User: What surface of the target does this antibody Fv cover?

The target is a transposase, possibly just one domain of it: MSAAAETLISLLLPEGILDYFELTQVEKEGKMLNIYLEEKNIAPDGYSNKDLESKGFFPEVSIQDFPIRGQKVALCIKRRRWTVKKTGEIISRDWDLVRKGARMTTEFGLFLKGIFG

The starting binder is: VH: EVQLVESGGGLVQPGGSLRLSCAASGFLQYLASENWVRQAPGKGLEWVGEIKIFILLQTTHYAESVKGRFTISRDDSKNSLYLQMNSLKTEDTAVYYCARVYLIIVNGKVTQGKTSPWGQGTTVTVSS VL: DIVMTQTPLSLSVTPGQPASISCKSSQSLLNSNGITYLNWVLQKPGQSPQRLIYEVSNRASGVPDRFSGSGSGTDFTLKISRVEAEDVGVYYCMQYLNGRTFGQGTKLEIK

In silico complex, binder last:
Amino acid sequence: MSAAAETLISLLLPEGILDYFELTQVEKEGKMLNIYLEEKNIAPDGYSNKDLESKGFFPEVSIQDFPIRGQKVALCIKRRRWTVKKTGEIISRDWDLVRKGARMTTEFGLFLKGIFG
Amino acid sequence: EVQLVESGGGLVQPGGSLRLSCAASGFLQYLASENWVRQAPGKGLEWVGEIKIFILLQTTHYAESVKGRFTISRDDSKNSLYLQMNSLKTEDTAVYYCARVYLIIVNGKVTQGKTSPWGQGTTVTVSS
Amino acid sequence: DIVMTQTPLSLSVTPGQPASISCKSSQSLLNSNGITYLNWVLQKPGQSPQRLIYEVSNRASGVPDRFSGSGSGTDFTLKISRVEAEDVGVYYCMQYLNGRTFGQGTKLEIK
């Protein structure tokens, strides 16, 4: 049951999104099914996790997605921030670099453009 | 912080029926396991059953001691969990708790979230 | 059915001293996805139960770091590094690989 449910959930989301985000909650608010995603605590390119400390998230961004069986769906997304331990600088993942790495699906790329511009 | 509040407990004769409710604050969850757990007077905890929700999939499971007599259901419009108890026995006398386990997906695997609220319980007494 | 056996069933500890509770399952709690489905639950006197540890070793929200869980397969341990008066209650291990099954409970008291 759990393995089949995991597969089904991964198919309902933009391809590739679960490589970078965790699905943390799903709830219905009125007629909207809200799917909550939080960026993994995995260091952005150019850093090692041991050099960073997670500094919480940017404000949540909600994006309307494809309906599921007529159910309206929103993806509610939190991007992560880190502190560089040595310098105190606050950083985040550069999604333009992720997109240019040529390992992103077209669907996920368009999704990121919708969130981050 | 989500609040869970059980109700519907009371005194009932053996062979009777009773329906317990667990009202939840906040919004209806679609990635969670919602549970009934009971505790007989002076005894330990005993799991009664669950309804598990994975967006489009919904399954129920029951302890052997209640299978065939108890049914768990959910009312989306009232954000409520129910335990329908039929053919009650004196052994069913207990405080009944509802409890929620949030589920999260990490690296393609289902794990538990950091919070897991419990209600305060409702007492069921089965006696002649 | 998976049987959960706790030892000891009762524990009396001087404040500031460590405590250790053992839990054994009748079969491995390791799921095929690599996750071991074992939680610890605490019920303080007169209160509802609360989850203490999930997935063997993860502390639930608000649980002090003096609590730690360990183990694998069929053998699990809950440790309290320095027992405090507020730790009094009954501790249950619980499997959730197939349904849910609680151990008998271990009552922790202060000497």
């Amino acid at each position: 049951m759990s393995a089949a449910a995991e597969t089904l959930i991964s198919l309902l989301l933009p391809e590739g999104i679960l490589d970078y985000f965790e699905l943390t909650q799903v709830e219905k608010e009125g007629k909207m099914l809200n799917i909550y995603l939080e960026e993994k605590n995995i260091a952005p390119d150019g850093y090692s996790n041991k050099d960073l400390e997670s500094k919480g998230f940017f404000p949540e961004v909600s994006i309307q997605d494809f309906p599921i069986r007529g159910q309206k769906v929103a993806l509610c997304i939190k991007r992560r921030r880190w502190t560089v331990k040595k310098t105190g600088e606050i950083i985040s993942r550069d999604w333009d670099l992720v997109r240019k790495g040529a390992r992103m699906t077209t669907e996920f790329g368009l999704f990121l453009k919708g969130i981050f511009g | 912080e989500v609040q869970l509040v059980e109700s519907g407990g009371g005194l009932v004769q053996p062979g009777g029926s009773l329906r317990l409710s667990c009202a939840a604050s906040g919004f209806l969850q679609y990635l969670a396991s919602e549970n009934w757990v009971r505790q007989a007077p002076g005894k330990g905890l005993e799991w009664v059953g669950e309804i598990k929700i994975f967006i489009l999939l919904q399954t129920t499971h029951y302890a052997e001691s209640v299978k065939g007599r108890f049914t768990i259901s959910r009312d989306d419009s009232k954000n409520s969990l129910y335990l329908q108890m039929n053919s009650l026995k004196t052994e069913d006398t207990a405080v009944y708790y509802c409890a929620r386990v949030y589920l999260i997906i990490v690296n393609g695997k289902v794990t538990q979230g950091k919070t897991s609220p419990w209600g305060q319980g409702t007492t069921v007494t089965v006696s002649s | 059915d998976i049987v959960m056996t706790q030892t000891p069933l009762s524990l009396s500890v001087t404040p500031g001293q460590p405590a250790s509770i053992s839990c054994k399952s009748s079969q491995s709690l390791l799921n095929s996805n690599g996750i071991t489905y074992l939680n610890w639950v605490l019920q303080k006197p007169g209160q509802s139960p609360q989850r203490l540890i999930y997935e063997v070793s993860n502390r639930a929200s608000g649980v002090p770091d003096r609590f730690s869980g360990s183990g694998s397969g069929t053998d699990f341990t809950l440790k309290i590094s320095r027992v405090e008066a507020e730790d009094v209650g009954v501790y249950y291990c619980m499997q959730y690989l197939n349904g849910r099954t609680f151990g008998q409970g271990t009552k922790l008291e202060i000497k």

Advisor: It covers a strand running from Glu22 to Glu29 and the neighbouring helical face that carries Ala5, Ile9 and Leu12, using its heavy-chain CDR loops. All structures and binding outcomes here are computed predictions, not measurements. H: and L: mark the binder's heavy and light chains, target residues have no prefix, and numbering is sequential along each chain.

User: H:Tyr30, in CDR-H1, makes a backbone hydrogen bond with Val26 and lies against Val26, Glu27, Lys28 and Leu33. Is the H:Tyr30→Thr variant a stronger binder than the parent sequence, meaning the best design so far?

Advisor: No, it is predicted to be far weaker. No reliable pose emerges, so its contacts are unknown. Threonine probably offers too little nonpolar bulk to cover this part of the strand.

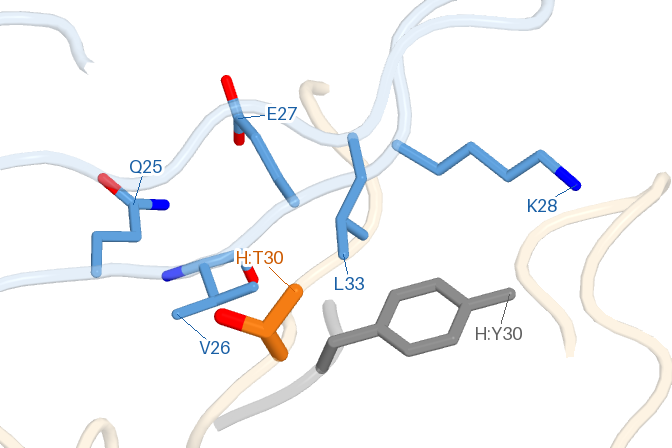
H:Tyr30→Thr is laid onto the parent pose, with the old side chain gray, the new one orange and target residues including Val26, Lys28 and Leu33 blue. The close-ups each come from a single predicted structure, whose polar contacts are dashed; the description keeps to bonds found in a majority of the models.

User: Verdict on H:Tyr30→Asn, replacing that same ring over Val26 and Leu33?

Advisor: Detrimental in the prediction, by a large margin. Again the binder cannot be placed with confidence. Together with threonine, this suggests that a small polar side chain suits the patch poorly.

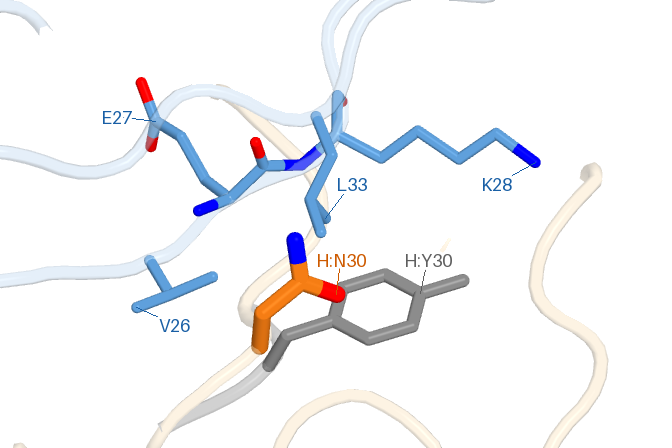
H:Tyr30→Asn is overlaid on the parent pose beside Val26, Glu27, Lys28 and Leu33.

User: H:Ile104, in CDR-H3, rests on Thr24. Is H:Ile104→Leu an upgrade over the parent sequence for binding?

Advisor: No, it's a steep predicted downgrade. Leucine only moves a branch along the side chain, and with no trustworthy pose, the contacts cannot explain why that costs so much.

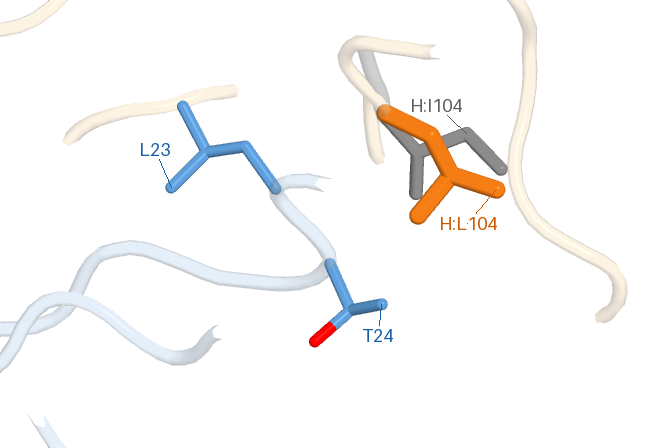
H:Ile104→Leu is shown with Leu23 and Thr24.

User: H:Leu57, in CDR-H2, just grazes Ala5. Hypothetically, would H:Leu57→Val make this binder worse at binding the target or better?

Advisor: Neither better nor worse, as modelled, so the parent sequence stays. Valine makes no lasting contact with the target, and there is presumably little to lose from so light a touch.

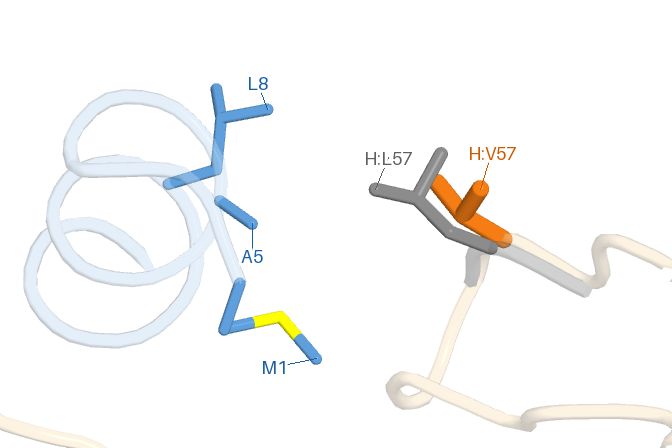
H:Leu57→Val is shown with Met1, Ala5 and Leu8.

User: H:Leu28, in CDR-H1, hydrogen-bonds to Lys28, backbone to backbone. In what direction, if any, would H:Leu28→Phe move binding to the target?

Advisor: Downward, according to the prediction, and the pose is uncertain. Phenylalanine has the same backbone groups to offer, so its ring may disturb how the loop sits, though there are no contacts to confirm that.

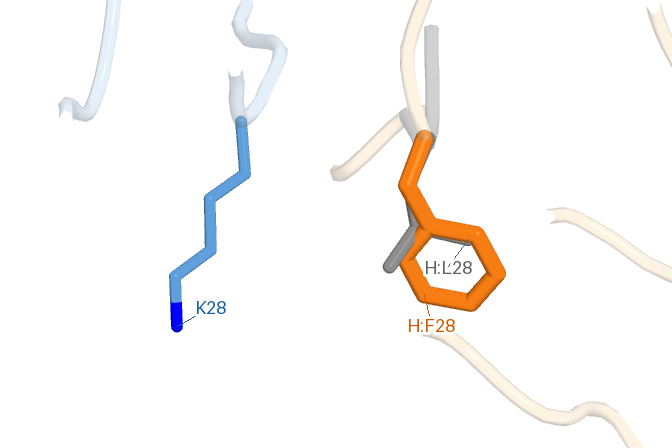
H:Leu28→Phe appears beside Lys28.

User: H:Tyr102, in CDR-H3, only brushes Gln25. Could H:Tyr102→Lys cost the binder some of its grip on the target?

Advisor: Yes, the predicted grip loosens sharply, and no dependable binding arrangement remains. Such a faint contact hardly accounts for the loss. The ring may help support the binder's own loops, which a flexible, charged lysine would do poorly.

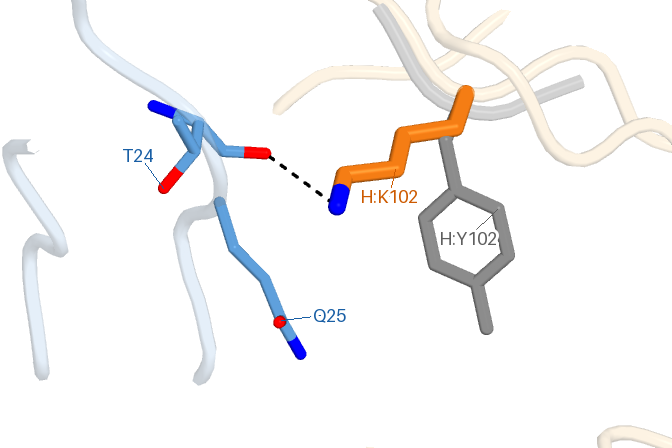
H:Tyr102→Lys is shown with Thr24 and Gln25.

User: H:Phe54, in CDR-H2, sits against Ala5 on the helix. Is the H:Phe54→Ile variant a stronger binder than the parent sequence?

Advisor: Yes, it is predicted to be stronger, and it becomes the parent sequence. Isoleucine settles against Ile9, while H:Val110 loses its packing against Glu6. A compact, branched side chain probably fits this hydrophobic helical face better than a broad, flat ring.

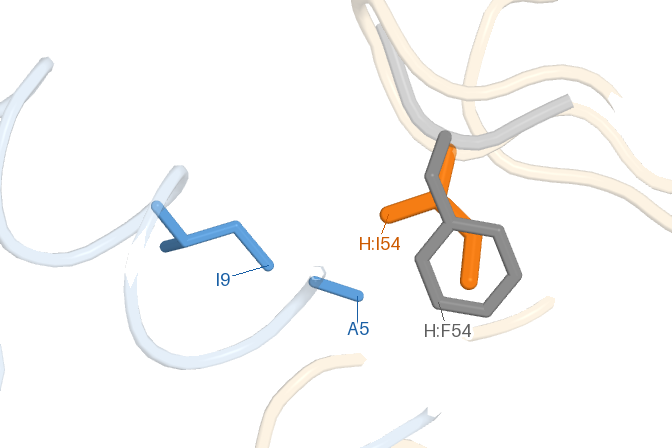
H:Phe54→Ile appears with Ala5 and Ile9.

User: In this new parent sequence, H:Leu57 leans on Ala5 and Leu8. Verdict on H:Leu57→Glu?

Advisor: Neutral for computed binding, so it is not carried forward. Glutamate hydrogen-bonds to Ser2, and elsewhere H:Tyr102 comes to rest on Gln25. The polar contact may make up for the lost packing. As with valine, the position looks tolerant.

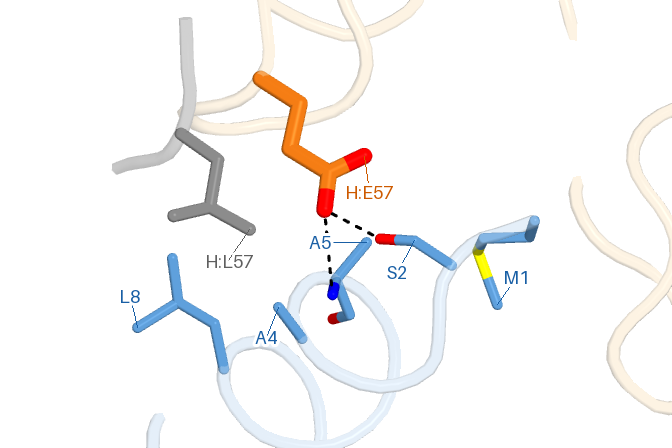
H:Leu57→Glu is shown among Met1, Ser2, Ala4, Ala5 and Leu8.

User: H:Tyr30 still has its backbone bond to Val26 and its contacts with Val26, Glu27, Lys28 and Leu33. Is H:Tyr30→Leu an upgrade over the parent sequence?

Advisor: No, it's a sideways move in the prediction, and tyrosine stays. Leucine keeps the backbone bond and the packing at Val26 but gives up the rest, while H:Tyr102 gains packing against Gln25. Although threonine and asparagine are judged against an earlier parent, the contrast suggests that hydrophobic cover of Val26 matters more than an aromatic ring.

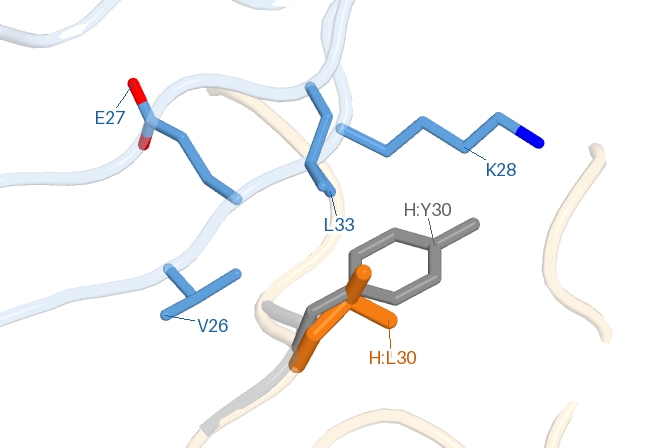
H:Tyr30→Leu is shown with Val26, Glu27, Lys28 and Leu33.

User: H:Ile55, in CDR-H2, touches both Leu12 on the helix and Val26 on the strand. Would H:Ile55→Met make binding worse or better?

Advisor: Worse, as modelled. Methionine keeps Val26 but meets Ile9 in place of Leu12, and H:Tyr102 closes in on Gln25. A flexible, unbranched chain may fill the space between helix and strand less snugly.

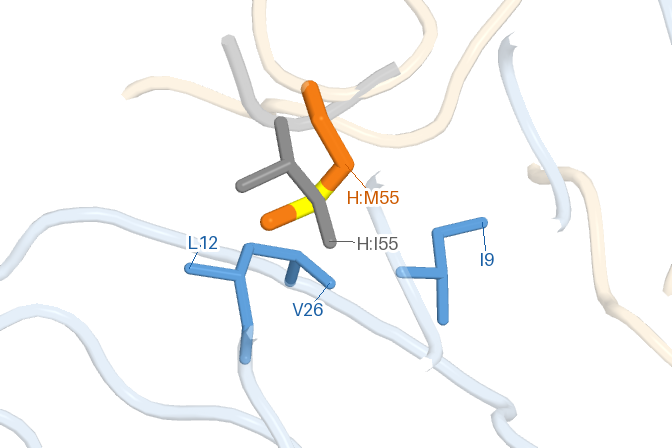
H:Ile55→Met appears with Ile9, Leu12 and Val26.

User: H:Gln29, in CDR-H1, hydrogen-bonds to Gln25 and Glu27. In what direction, if any, would H:Gln29→Ile move binding?

Advisor: Downward, and a long way, in the prediction. This design finds no convincing pose. An isoleucine side chain cannot form hydrogen bonds, so losing the amide's links to the strand is the likely cause.

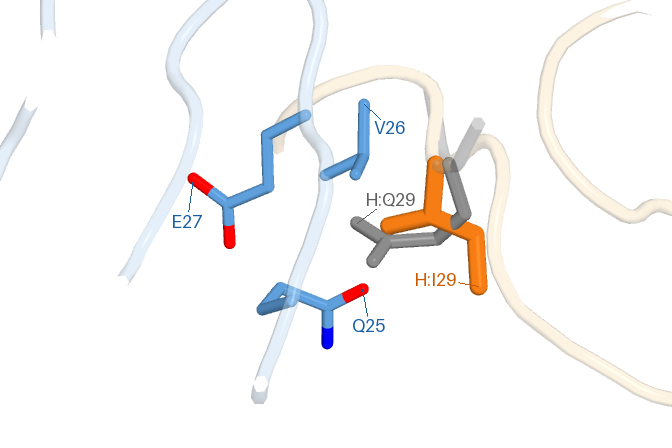
H:Gln29→Ile is shown with Gln25, Val26 and Glu27.

User: H:Phe27, also in CDR-H1, lies across Glu27, Lys28 and Glu29. Could H:Phe27→Asp cost the binder some of its grip?

Advisor: Yes, the grip is expected to loosen. Aspartate still touches Glu27 and Glu29, but puts a negative charge close to theirs and no longer lies against Lys28. Repulsion probably adds to the loss of a ring that can rest along the nonpolar stems of these charged residues.

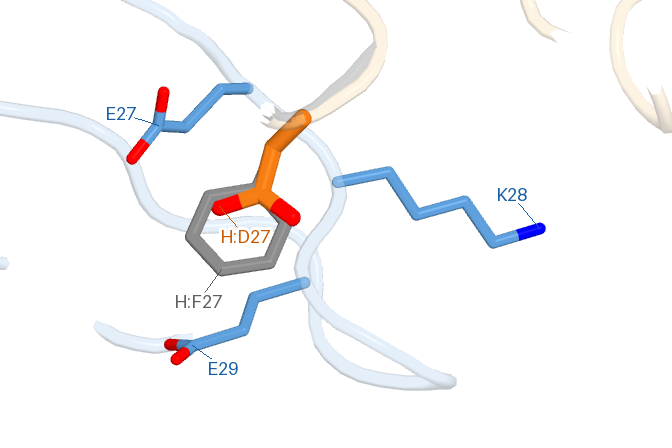
H:Phe27→Asp appears beside Glu27, Lys28 and Glu29.

User: Back at H:Ile55, which spans Leu12 and Val26, is the H:Ile55→Val variant a stronger binder than the parent sequence?

Advisor: No, it is computed to be weaker. Valine contacts Ile9 and Val26, and H:Val110 regains its packing against Glu6. Both valine and methionine lose Leu12, which suggests that isoleucine's combination of reach and shape matters here, beyond simply being hydrophobic.

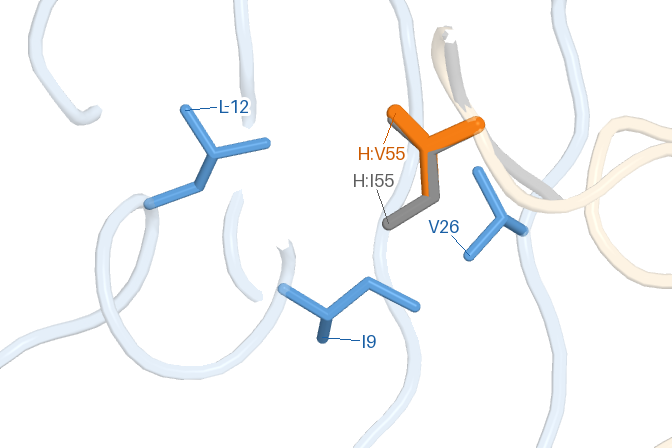
H:Ile55→Val is shown with Ile9, Leu12 and Val26.

User: H:Ile105, in CDR-H3, nestles against Ile9 and Leu23 and pairs its backbone with that of Leu23. Verdict on H:Ile105→Thr?

Advisor: Beneficial for predicted binding, so it joins H:Phe54→Ile in the parent sequence. Threonine gives up Ile9 but keeps the backbone bond and packing at Leu23, and adds hydrogen bonds to Glu22 and the Leu23 backbone. Nearby, H:Asn107 gains a backbone hydrogen bond with Glu22, while H:Val106 stops resting on that residue. Threonine is branched like isoleucine but carries a hydroxyl, which probably satisfies polar groups exposed at this end of the strand.

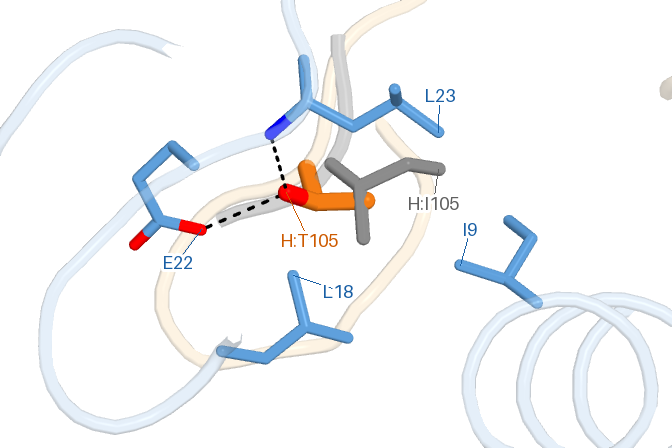
H:Ile105→Thr appears with Ile9, Leu18, Glu22 and Leu23.

User: Next door, H:Ile104 still rests on Thr24. Is H:Ile104→Arg an upgrade over the parent sequence for binding?

Advisor: Yes, it's a predicted upgrade, and it is carried forward. Arginine also lies against Thr24, and elsewhere H:Leu57 picks up Ala4. Its positive charge may suit a strand rich in glutamate, but no salt bridge appears. The contacts leave the contrast with leucine, on an earlier parent, unexplained.

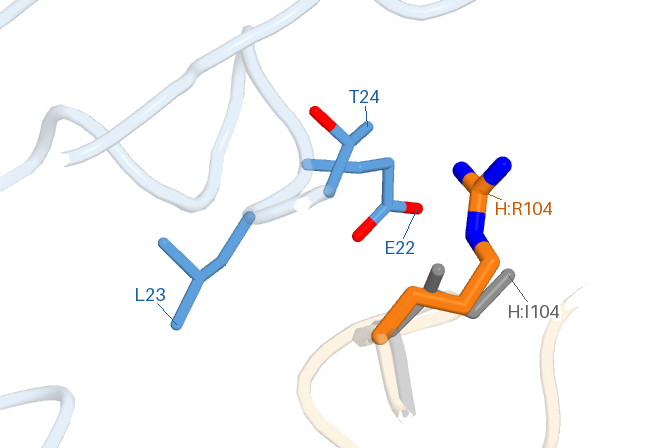
H:Ile104→Arg is shown with Glu22, Leu23 and Thr24.

User: Which design ranks highest overall?

Advisor: The one carrying H:Phe54→Ile/H:Ile104→Arg/H:Ile105→Thr. It is predicted to bind far better than the starting design, and its interface is modelled with confidence.

Its sequence is: VH: EVQLVESGGGLVQPGGSLRLSCAASGFLQYLASENWVRQAPGKGLEWVGEIKIIILLQTTHYAESVKGRFTISRDDSKNSLYLQMNSLKTEDTAVYYCARVYLRTVNGKVTQGKTSPWGQGTTVTVSS VL: DIVMTQTPLSLSVTPGQPASISCKSSQSLLNSNGITYLNWVLQKPGQSPQRLIYEVSNRASGVPDRFSGSGSGTDFTLKISRVEAEDVGVYYCMQYLNGRTFGQGTKLEIK

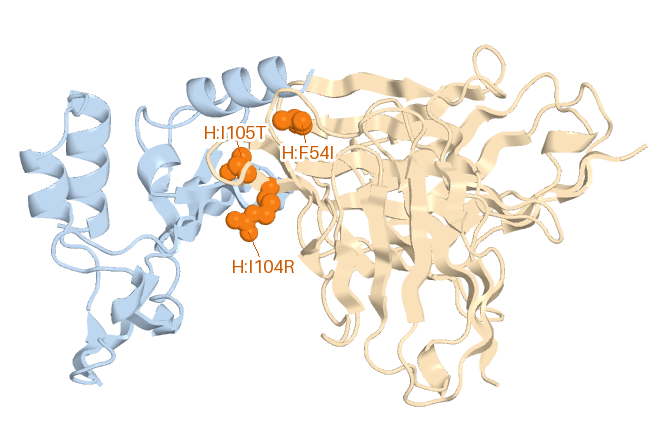
The whole final complex shows the target in pale blue and the binder in pale orange, with side chains that differ from the start as orange spheres.

User: What does this target want from a binder?

Advisor: The predictions favor a binder that pairs its backbone with the strand, through H:Leu28 at Lys28, H:Tyr30 at Val26 and H:Thr105 at Leu23. Around those bonds, they favor a sizeable hydrophobic side chain at H:30, either tyrosine or leucine, a hydrogen-bonding glutamine at H:29 and a phenylalanine ring at H:27. Toward Glu22, they prefer threonine's hydroxyl at H:105 and arginine at H:104.

Against the helix, they favor branched aliphatic side chains, with isoleucine at H:54 meeting Ile9 and isoleucine at H:55 bridging Leu12 and Val26. H:57 is more forgiving, accepting valine or glutamate.

They argue against small polar residues at H:30, a nonpolar replacement at H:29, negative charge at H:27, phenylalanine at H:28 and lysine at H:102. Even mutations that look conservative, such as valine or methionine at H:55 and leucine at H:104, lower predicted binding.